# Minibinder mutations against a Chloroflexota M67 family peptidase

The target is an M67 family peptidase from Chloroflexota.

Target sequence: MPGFFFVLERIGLLLLPPKQLFVPRVVLTAVLSHLEQVFPEEGCGFLAGTGERVSHWFAVENVLHSQTVYEMHPEEQLRAMLAVEEAGLQMLAVFHSHPFGPARPSPTDIAQAYYPEWAQVIVALRPFPPQVHCFTIVNKQSREIPIITV

Starting binder: DKEIRKELVKELKDYFEELEEEAKREIKKNAKNEKFKDLVKDVKFLIKKIKKIIKEGEDNEDADNETFLKYIKAIIRYIHVLESMLKEFENQ

Predicted starting complex, target first:
Amino acid sequence: MPGFFFVLERIGLLLLPPKQLFVPRVVLTAVLSHLEQVFPEEGCGFLAGTGERVSHWFAVENVLHSQTVYEMHPEEQLRAMLAVEEAGLQMLAVFHSHPFGPARPSPTDIAQAYYPEWAQVIVALRPFPPQVHCFTIVNKQSREIPIITV
Amino acid sequence: DKEIRKELVKELKDYFEELEEEAKREIKKNAKNEKFKDLVKDVKFLIKKIKKIIKEGEDNEDADNETFLKYIKAIIRYIHVLESMLKEFENQ
């Protein structure tokens, strides 16, 4: 029995997920551009900042190169995590695309939600225009939260 | 609260030790493989980083809940990255 998943379940009882996320328009535009550039593969990355306010974003390669699942390149993930730490910021969200929708968590996304304190920003790229929605996933239960462009 | 804290740290430490043993095998197996030179370097760094954070968590037993959860979250995040890196050795 994997001890790591056991810890994740228990941590979900102690963590407070965010109530909302504020994203600057310039950041959102950059994220959408990145996701469009890798279309029709799922794209992914991180959002970082302070409190509930995003100030930085990081693109990360999807090593699976798949239209329906993603897995972050581990070196790029590490570099982003270290950069956030060195800047005195917090990792606030992961983002990824569902190229053909829907803009909500899949069963796989729910099963693989290892960071309950992070928001999950999910972008459906088609049909146009893109749909951007934000969720928390705690103990395999998703809940939509506001994502507010500022 | 105290019992939950000790149990969580023990479970993370036990799980990390299993990953560390796997990591040591991959490092030794790939010591001279130029394809994996950077990956081996990153795995070694990450092992040291995780050990440091675990020790910091153990040394701060009196921490409030927010500070304790900070250490736990950091340990979990870096362990997940270590798992992902170890999977990269299986890509052929």
């Amino acid at each position: 029995m994997p001890g790591f998943f056991f810890v994740l379940e228990r941590i979900g009882l102690l963590l407070l997920p965010p109530k909302q996320l504020f994203v600057p328009r310039v950041v959102l535009t950059a994220v959408l551009s990145h996701l469009e550039q890798v279309f029709p593969e799922e794209g992914c990355g991180f959002l970082a900042g302070t409190g509930e306010r995003v100030s930085h974003w990081f693109a990360v390669e999807n090593v699976l190169h798949s239209q329906t699942v993603y897995e972050m390149h581990p070196e790029e993930q590490l570099r982003a995590m270290l950069a956030v730490e060195e800047a005195g910021l917090q990792m606030l969200a992961v983002f990824h695309s569902h190229p053909f929708g829907p803009a909500r968590p899949s069963p796989t996304d729910i099963a693989q939600a290892y960071y309950p304190e992070w928001a999950q920003v999910i972008v459906a790229l088609r049909p146009f225009p893109p749909q951007v929605h934000c969720f928390t996933i705690v103990n395999k239960q998703s809940r939509e939260i506001p994502i507010i462009t500022v | 609260d105290k019992e939950i804290r000790k149990e969580l740290v023990k479970e993370l430490k036990d799980y990390f030790e299993e990953l560390e043993e796997e990591a040591k095998r991959e490092i030794k197996k790939n010591a001279k493989n130029e394809k994996f030179k950077d990956l081996v370097k990153d795995v070694k760094f990450l092992i040291k980083k995780i050990k440091k954070i675990i020790k910091e968590g153990e040394d701060n037993e009196d921490a409030d809940n927010e500070t304790f959860l900070k250490y736990i979250k950091a340990i979990i995040r870096y362990i997940h990255v270590l798992e992902s890196m170890l999977k990269e050795f299986e890509n052929q």

All structures and binding outcomes here are computed predictions, and none has been checked by experiment.

## The binder's third helix near target Met81

The first mutant changes binder Val81 to Glu and is annotated as sharply lowering predicted affinity. In the starting design, which serves as the template, this valine sits on the third helix against target Gln77 and Met81. The mutant has no reliable docked position, so its contacts are unknown. A likely cause is that a carboxylate loses water in this partly nonpolar site without finding a compensating partner.

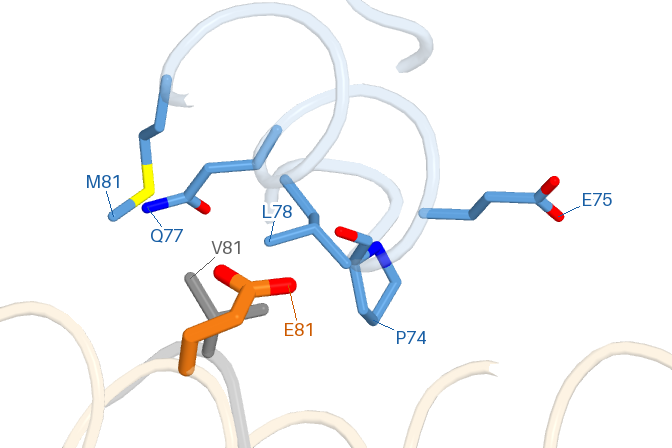
Binder Val81 to Glu near target Gln77, Leu78 and Met81, with the old side chain in gray, the new one in orange and target residues in blue. These views use one predicted model apiece and draw its polar contacts as dashes; the text counts only contacts that most of the models share.

Carrying Val81 to Met, the binder is also greatly impaired in predicted binding relative to the template. Again the complex cannot be modelled with confidence. Methionine is uncharged, so charge alone cannot account for both results. Both replacements are longer than valine, which suggests that room beside target Gln77 and Met81 is limited. Val81 stays.

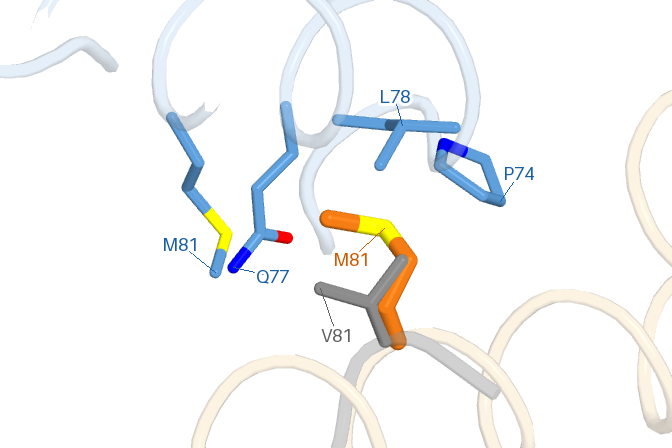
Binder Val81 to Met, with target Pro74, Gln77, Leu78 and Met81.

## The first helix and the far end of the third

Combining Glu7 to Val, Tyr15 to His and Glu88 to Lys in the binder is expected to leave affinity about intact. Val7 gives up the salt bridge to target Arg10 and finds no lasting substitute. His15 rests on target Phe4 as the tyrosine does, and binder Leu12 also reaches that ring. Lys88 keeps the glutamate's contact with target Pro74. The salt bridge seems dispensable, although the mutations could offset one another. The template is unchanged.

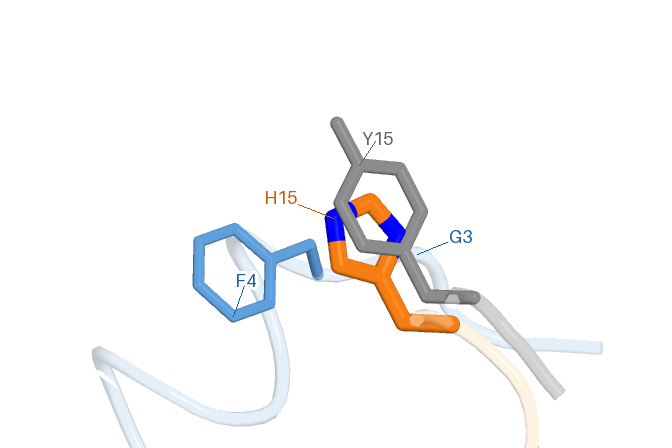
Binder Tyr15 to His, with target Gly3 and Phe4.

I'd call binder Glu11 to Asn neutral for predicted binding. The glutamate lies against target Phe6, while the shorter, uncharged asparagine also touches target Pro2 and Val7. Elsewhere, binder Lys49 meets target Leu82, and binder His80 forms a hydrogen bond to target Tyr115. These additions bring no clear benefit, and the mutation is not kept.

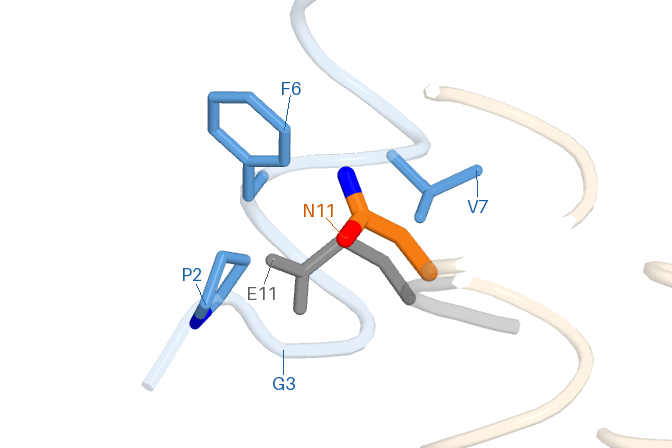
Binder Glu11 to Asn, with target Pro2, Gly3, Phe6 and Val7.

With Met85 to Phe, the binder is modelled as holding the target about as firmly. The ring covers the same target residues as the methionine, Pro74, Glu75 and Leu78, and the bond from binder His80 to target Tyr115 appears again. Either large hydrophobic side chain apparently serves here. The template keeps Met85.

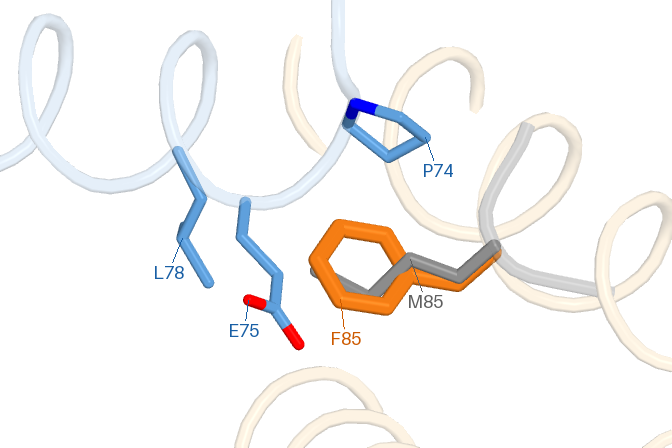
Binder Met85 to Phe, with target Pro74, Glu75 and Leu78.

Lys87 to Arg probably leaves the binder's predicted binding just as tight. The lysine only grazes target Glu71, whereas arginine forms a salt bridge with it. Binder Asp42 also pairs with target Arg79, and binder His80 again bonds to target Tyr115. Ion pairs at an interface edge compete with water, which may explain the lack of gain. Lys87 remains.

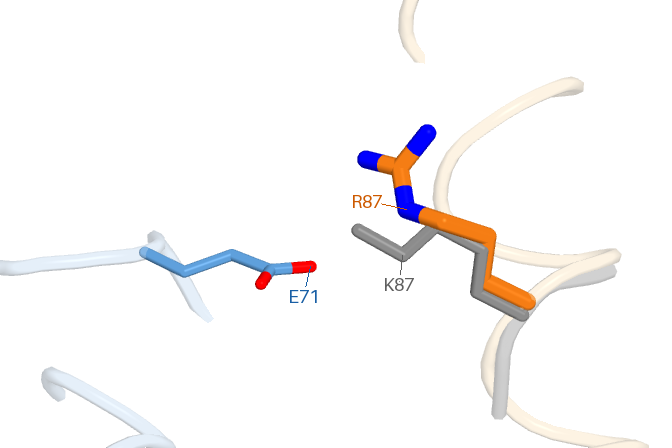
Binder Lys87 to Arg, with target Glu71.

## The target's N-terminal helix and the patch around its Tyr115

The binder mutant with Glu7 to Met, Leu69 to Arg and Ile76 to Lys is annotated as strongly affinity-lowering in the prediction. In the template, Glu7 pairs with target Arg10, Leu69 leans on target Leu15, and Ile76 nestles among target Phe4, Leu8 and Ile11. No dependable binding arrangement emerges for the mutant. Since an earlier mutant tolerates losing Glu7, the positive charges placed against hydrophobic surface are the likelier cause, though neither is tested alone. The mutant is dropped.

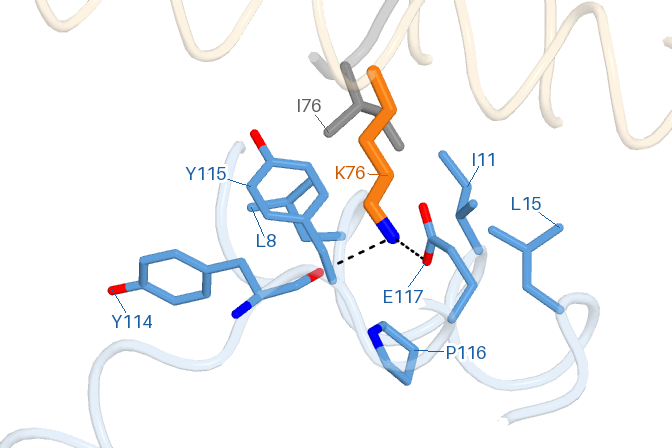
Binder Ile76 to Lys, with target Leu8, Ile11, Leu15 and Tyr115 among the surrounding residues.

Carrying Tyr15 to Phe and Leu69 to Ile, the binder is essentially unchanged from the template in predicted binding. Phe15 stays on target Phe4 and adds target Met1, so the tyrosine hydroxyl looks unnecessary. Ile69 only brushes target Leu15, where leucine makes fuller contact, and binder Asp42 pairs with target Arg79. Small gains and losses may cancel, and neither mutation is adopted.

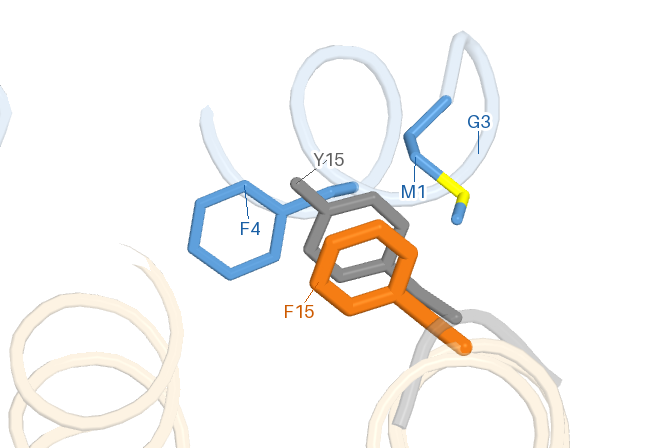
Binder Tyr15 to Phe, with target Met1, Gly3 and Phe4.

Arg77 to Lys together with Val81 to Ile in the binder is expected to lower affinity. Lys77 preserves arginine's packing on target Met81, Tyr115 and Trp118 and its salt bridge to target Glu117. Ile81 adds target Leu78 to valine's neighbors. Binder Leu12 and His80 also gain contacts, with target Phe4 and Tyr115 respectively. These contacts do not explain the decline. Crowding at binder position 81 would fit the earlier mutants there, but this pair does not isolate it. The template stands.

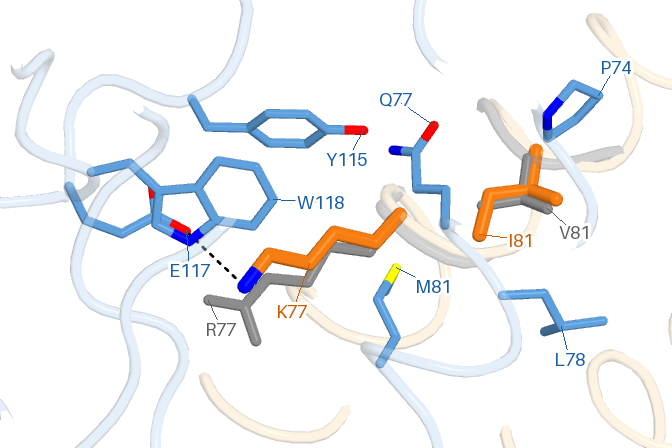
Binder Arg77 to Lys and Val81 to Ile, with target Gln77, Leu78, Met81, Tyr115, Glu117 and Trp118.

I'd call Tyr15 to Asp with Lys49 to Tyr a heavy loser for the binder's predicted affinity. The pair removes both the ring resting on target Phe4 and the second helix's salt bridge to target Glu85, and the mutant's placement becomes uncertain. Unlike histidine and phenylalanine, aspartate offers no flat surface to cover a target ring. Either loss could be responsible, and both original residues stay.

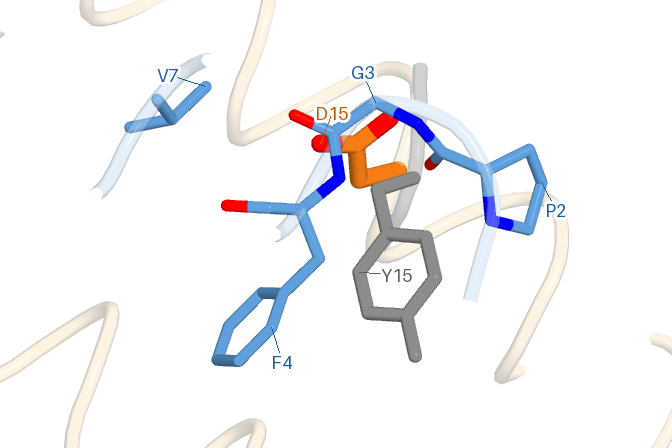
Binder Tyr15 to Asp, with target Pro2, Gly3, Phe4 and Val7.

With Arg77 to Ala and Met85 to Ala, the binder is predicted to hold the target far less firmly. Its docking is too doubtful to yield contacts. Alanine is too short to replace either arginine's reach to target Tyr115, Glu117 and Trp118 or methionine's cover of target Pro74, Glu75 and Leu78. Stripping both sites plausibly leaves the third helix poorly anchored. The starting design is still the template.

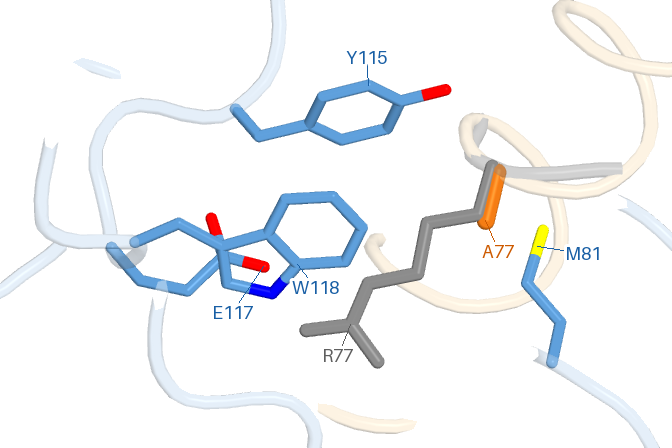
Binder Arg77 to Ala, laid onto the template's pose, with target Met81, Tyr115, Glu117 and Trp118.

## Around target Glu75, Leu15 and Glu85

Probably, Asp42 to Ser with Glu88 to Met leaves the binder binding more tightly, as predicted against the template. Asp42 puts a negative charge close to target Glu75, whereas serine lies against that glutamate and forms a hydrogen bond with it. Met88 keeps the contact with target Pro74 using a more hydrophobic side chain. Binder Val81 also reaches that proline, and binder His80 bonds to target Tyr115. Relief of repulsion is a plausible reason, but the mutations share the credit. This mutant becomes the template.

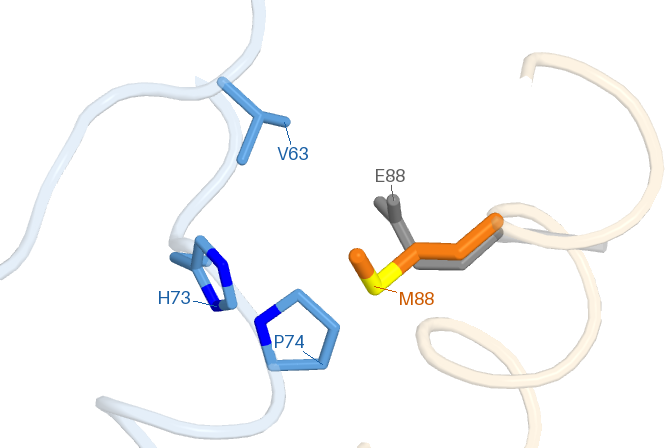
Binder Glu88 to Met, with target Val63, His73 and Pro74.

Binder Lys73 to Met is annotated as enhancing predicted affinity. In the current template the lysine lies against target Glu117 without forming a salt bridge. Methionine instead packs on target Ile11 and Leu15. Binder Leu69 also meets target Ile11, while binder Arg77 loses touch with target Met81. As the only mutation, Met73 earns the credit, most likely by extending the hydrophobic contact. It joins the template.

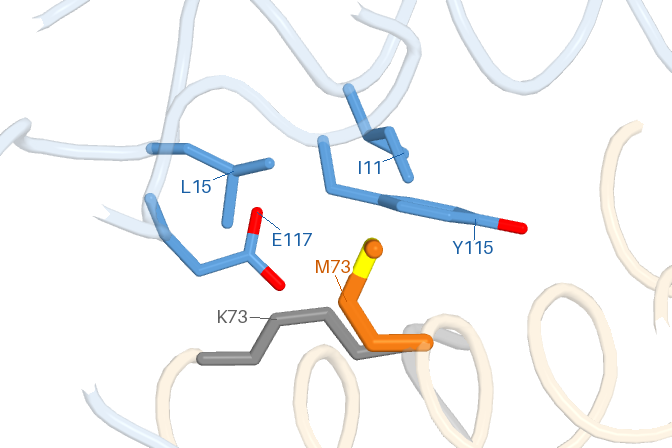
Binder Lys73 to Met, with target Ile11, Leu15, Tyr115 and Glu117.

Carrying Asp38 to Ser and Ala74 to Lys, the binder is improved in predicted binding over the template. Asp38 makes only marginal contact with target Glu75, while Ser38 forms a hydrogen bond to it. Ala74 has no persistent partner, but lysine is long enough to form a salt bridge with target Glu85. Both mutations suit the acidic groups of this target helix, though their separate contributions are unknown. Both are carried forward.

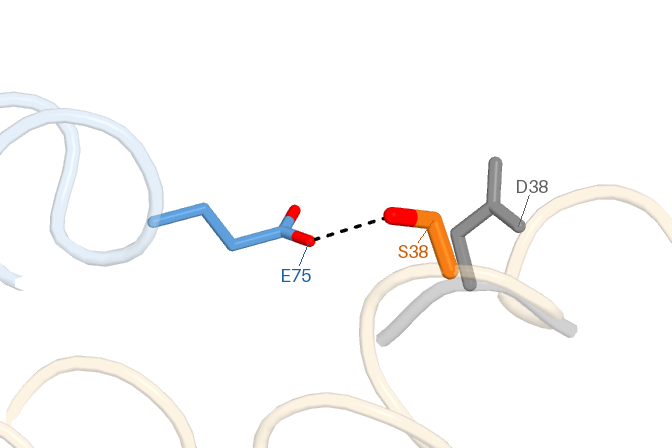
Binder Asp38 to Ser, with target Glu75.

## Around target Phe4

The combination of Leu8 to Ile, Arg77 to Lys and Ile79 to Leu in the binder is expected to raise affinity. Ile8 keeps target Val7 and trades target Arg10 for the nonpolar target Ile11. Lys77 maintains the packing on target Tyr115 and Trp118 and the bridge to target Glu117, and Leu79 stays on target Phe4.

Nearby, binder Tyr15 shifts from target Gly3 to Met1, and binder Leu46 and Asn65 pick up target Leu78 and Leu13 respectively. Binder Leu12 lets go of target Val7, and binder Leu69 of target Ile11. A subtly better fit may explain the gain, with no single mutation accountable. Lysine's acceptance here strengthens the suspicion that Ile81 causes the earlier decline, although the template differs. All three mutations are kept.

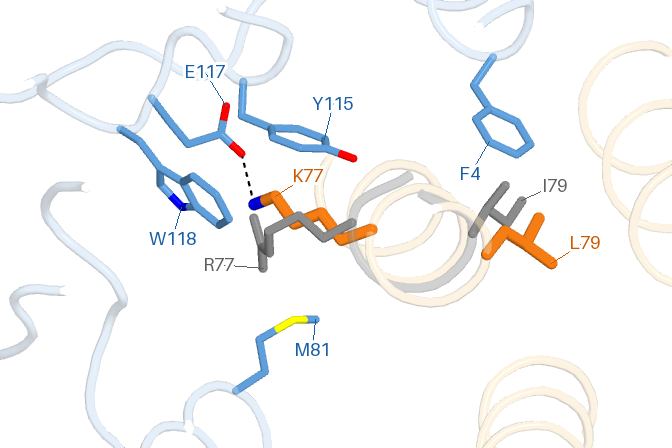
Binder Arg77 to Lys and Ile79 to Leu, with target Phe4, Met81, Tyr115, Glu117 and Trp118.

I'd call binder Tyr15 to Glu with Leu79 to Gln a loser for predicted binding. Glu15 forms a hydrogen bond to the backbone of target Gly3 but abandons target Met1 and Phe4. Gln79 also leaves target Phe4 and finds no stable partner. Binder Leu46, Leu69 and Lys70 lose contact with target Leu78, Leu14 and Leu15 respectively. The new hydrogen bond apparently cannot repay the lost nonpolar packing, and the template is retained.

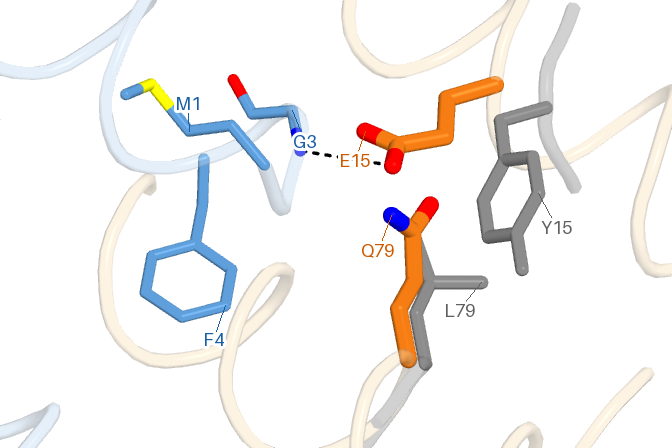
Binder Tyr15 to Glu and Leu79 to Gln, with target Met1, Gly3 and Phe4.

## The whole interface

The best design is this last template, with Ile8, Ser38, Ser42, Met73, Lys74, Lys77, Leu79 and Met88. It is predicted to bind far better than the start, with a confidently modelled interface.

Final binder: DKEIRKEIVKELKDYFEELEEEAKREIKKNAKNEKFKSLVKSVKFLIKKIKKIIKEGEDNEDADNETFLKYIMKIIKYLHVLESMLKMFENQ

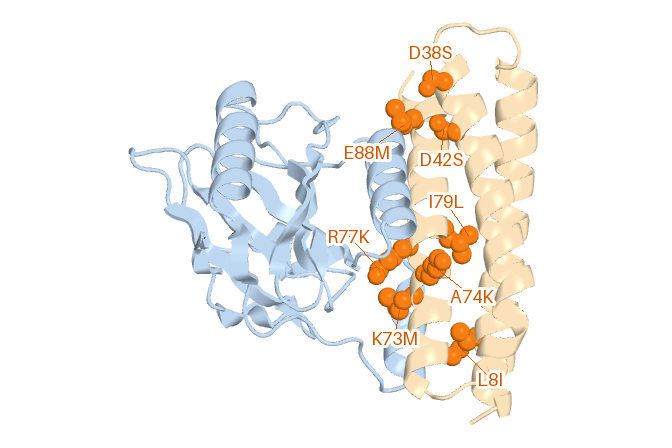
The final complex, with the target in pale blue, the binder in pale orange and side chains that differ from the start as orange spheres.

The predictions favor hydrophobic cover of the target's N-terminal region, from Phe4 to Leu15, supplied by binder Ile8, Leu12, Leu69, Met73, Ile76 and Leu79, with a ring at position 15. On the target helix spanning Pro74 to Glu85, they favor a compact valine at binder position 81 and a large nonpolar side chain at 85. Binder Phe45, Leu46 and Tyr78 also cover this helix but are never mutated.

Around that packing, the favored binder has serines at 38 and 42 facing target Glu75, and lysines at 49 and 74 facing target Glu85. Binder position 77 suits a long, positive side chain that lies along target Tyr115 and Trp118 and reaches target Glu117. Several of these preferences rest on combined mutations.

The predictions argue against enlarging binder Val81, cutting both binder 77 and 85 back to alanine, leaving acids near target Glu75, and placing charged or amide side chains where the binder covers target Phe4 and its hydrophobic neighbors. Extra contacts at the edge, such as a salt bridge to target Glu71, offer little predicted gain.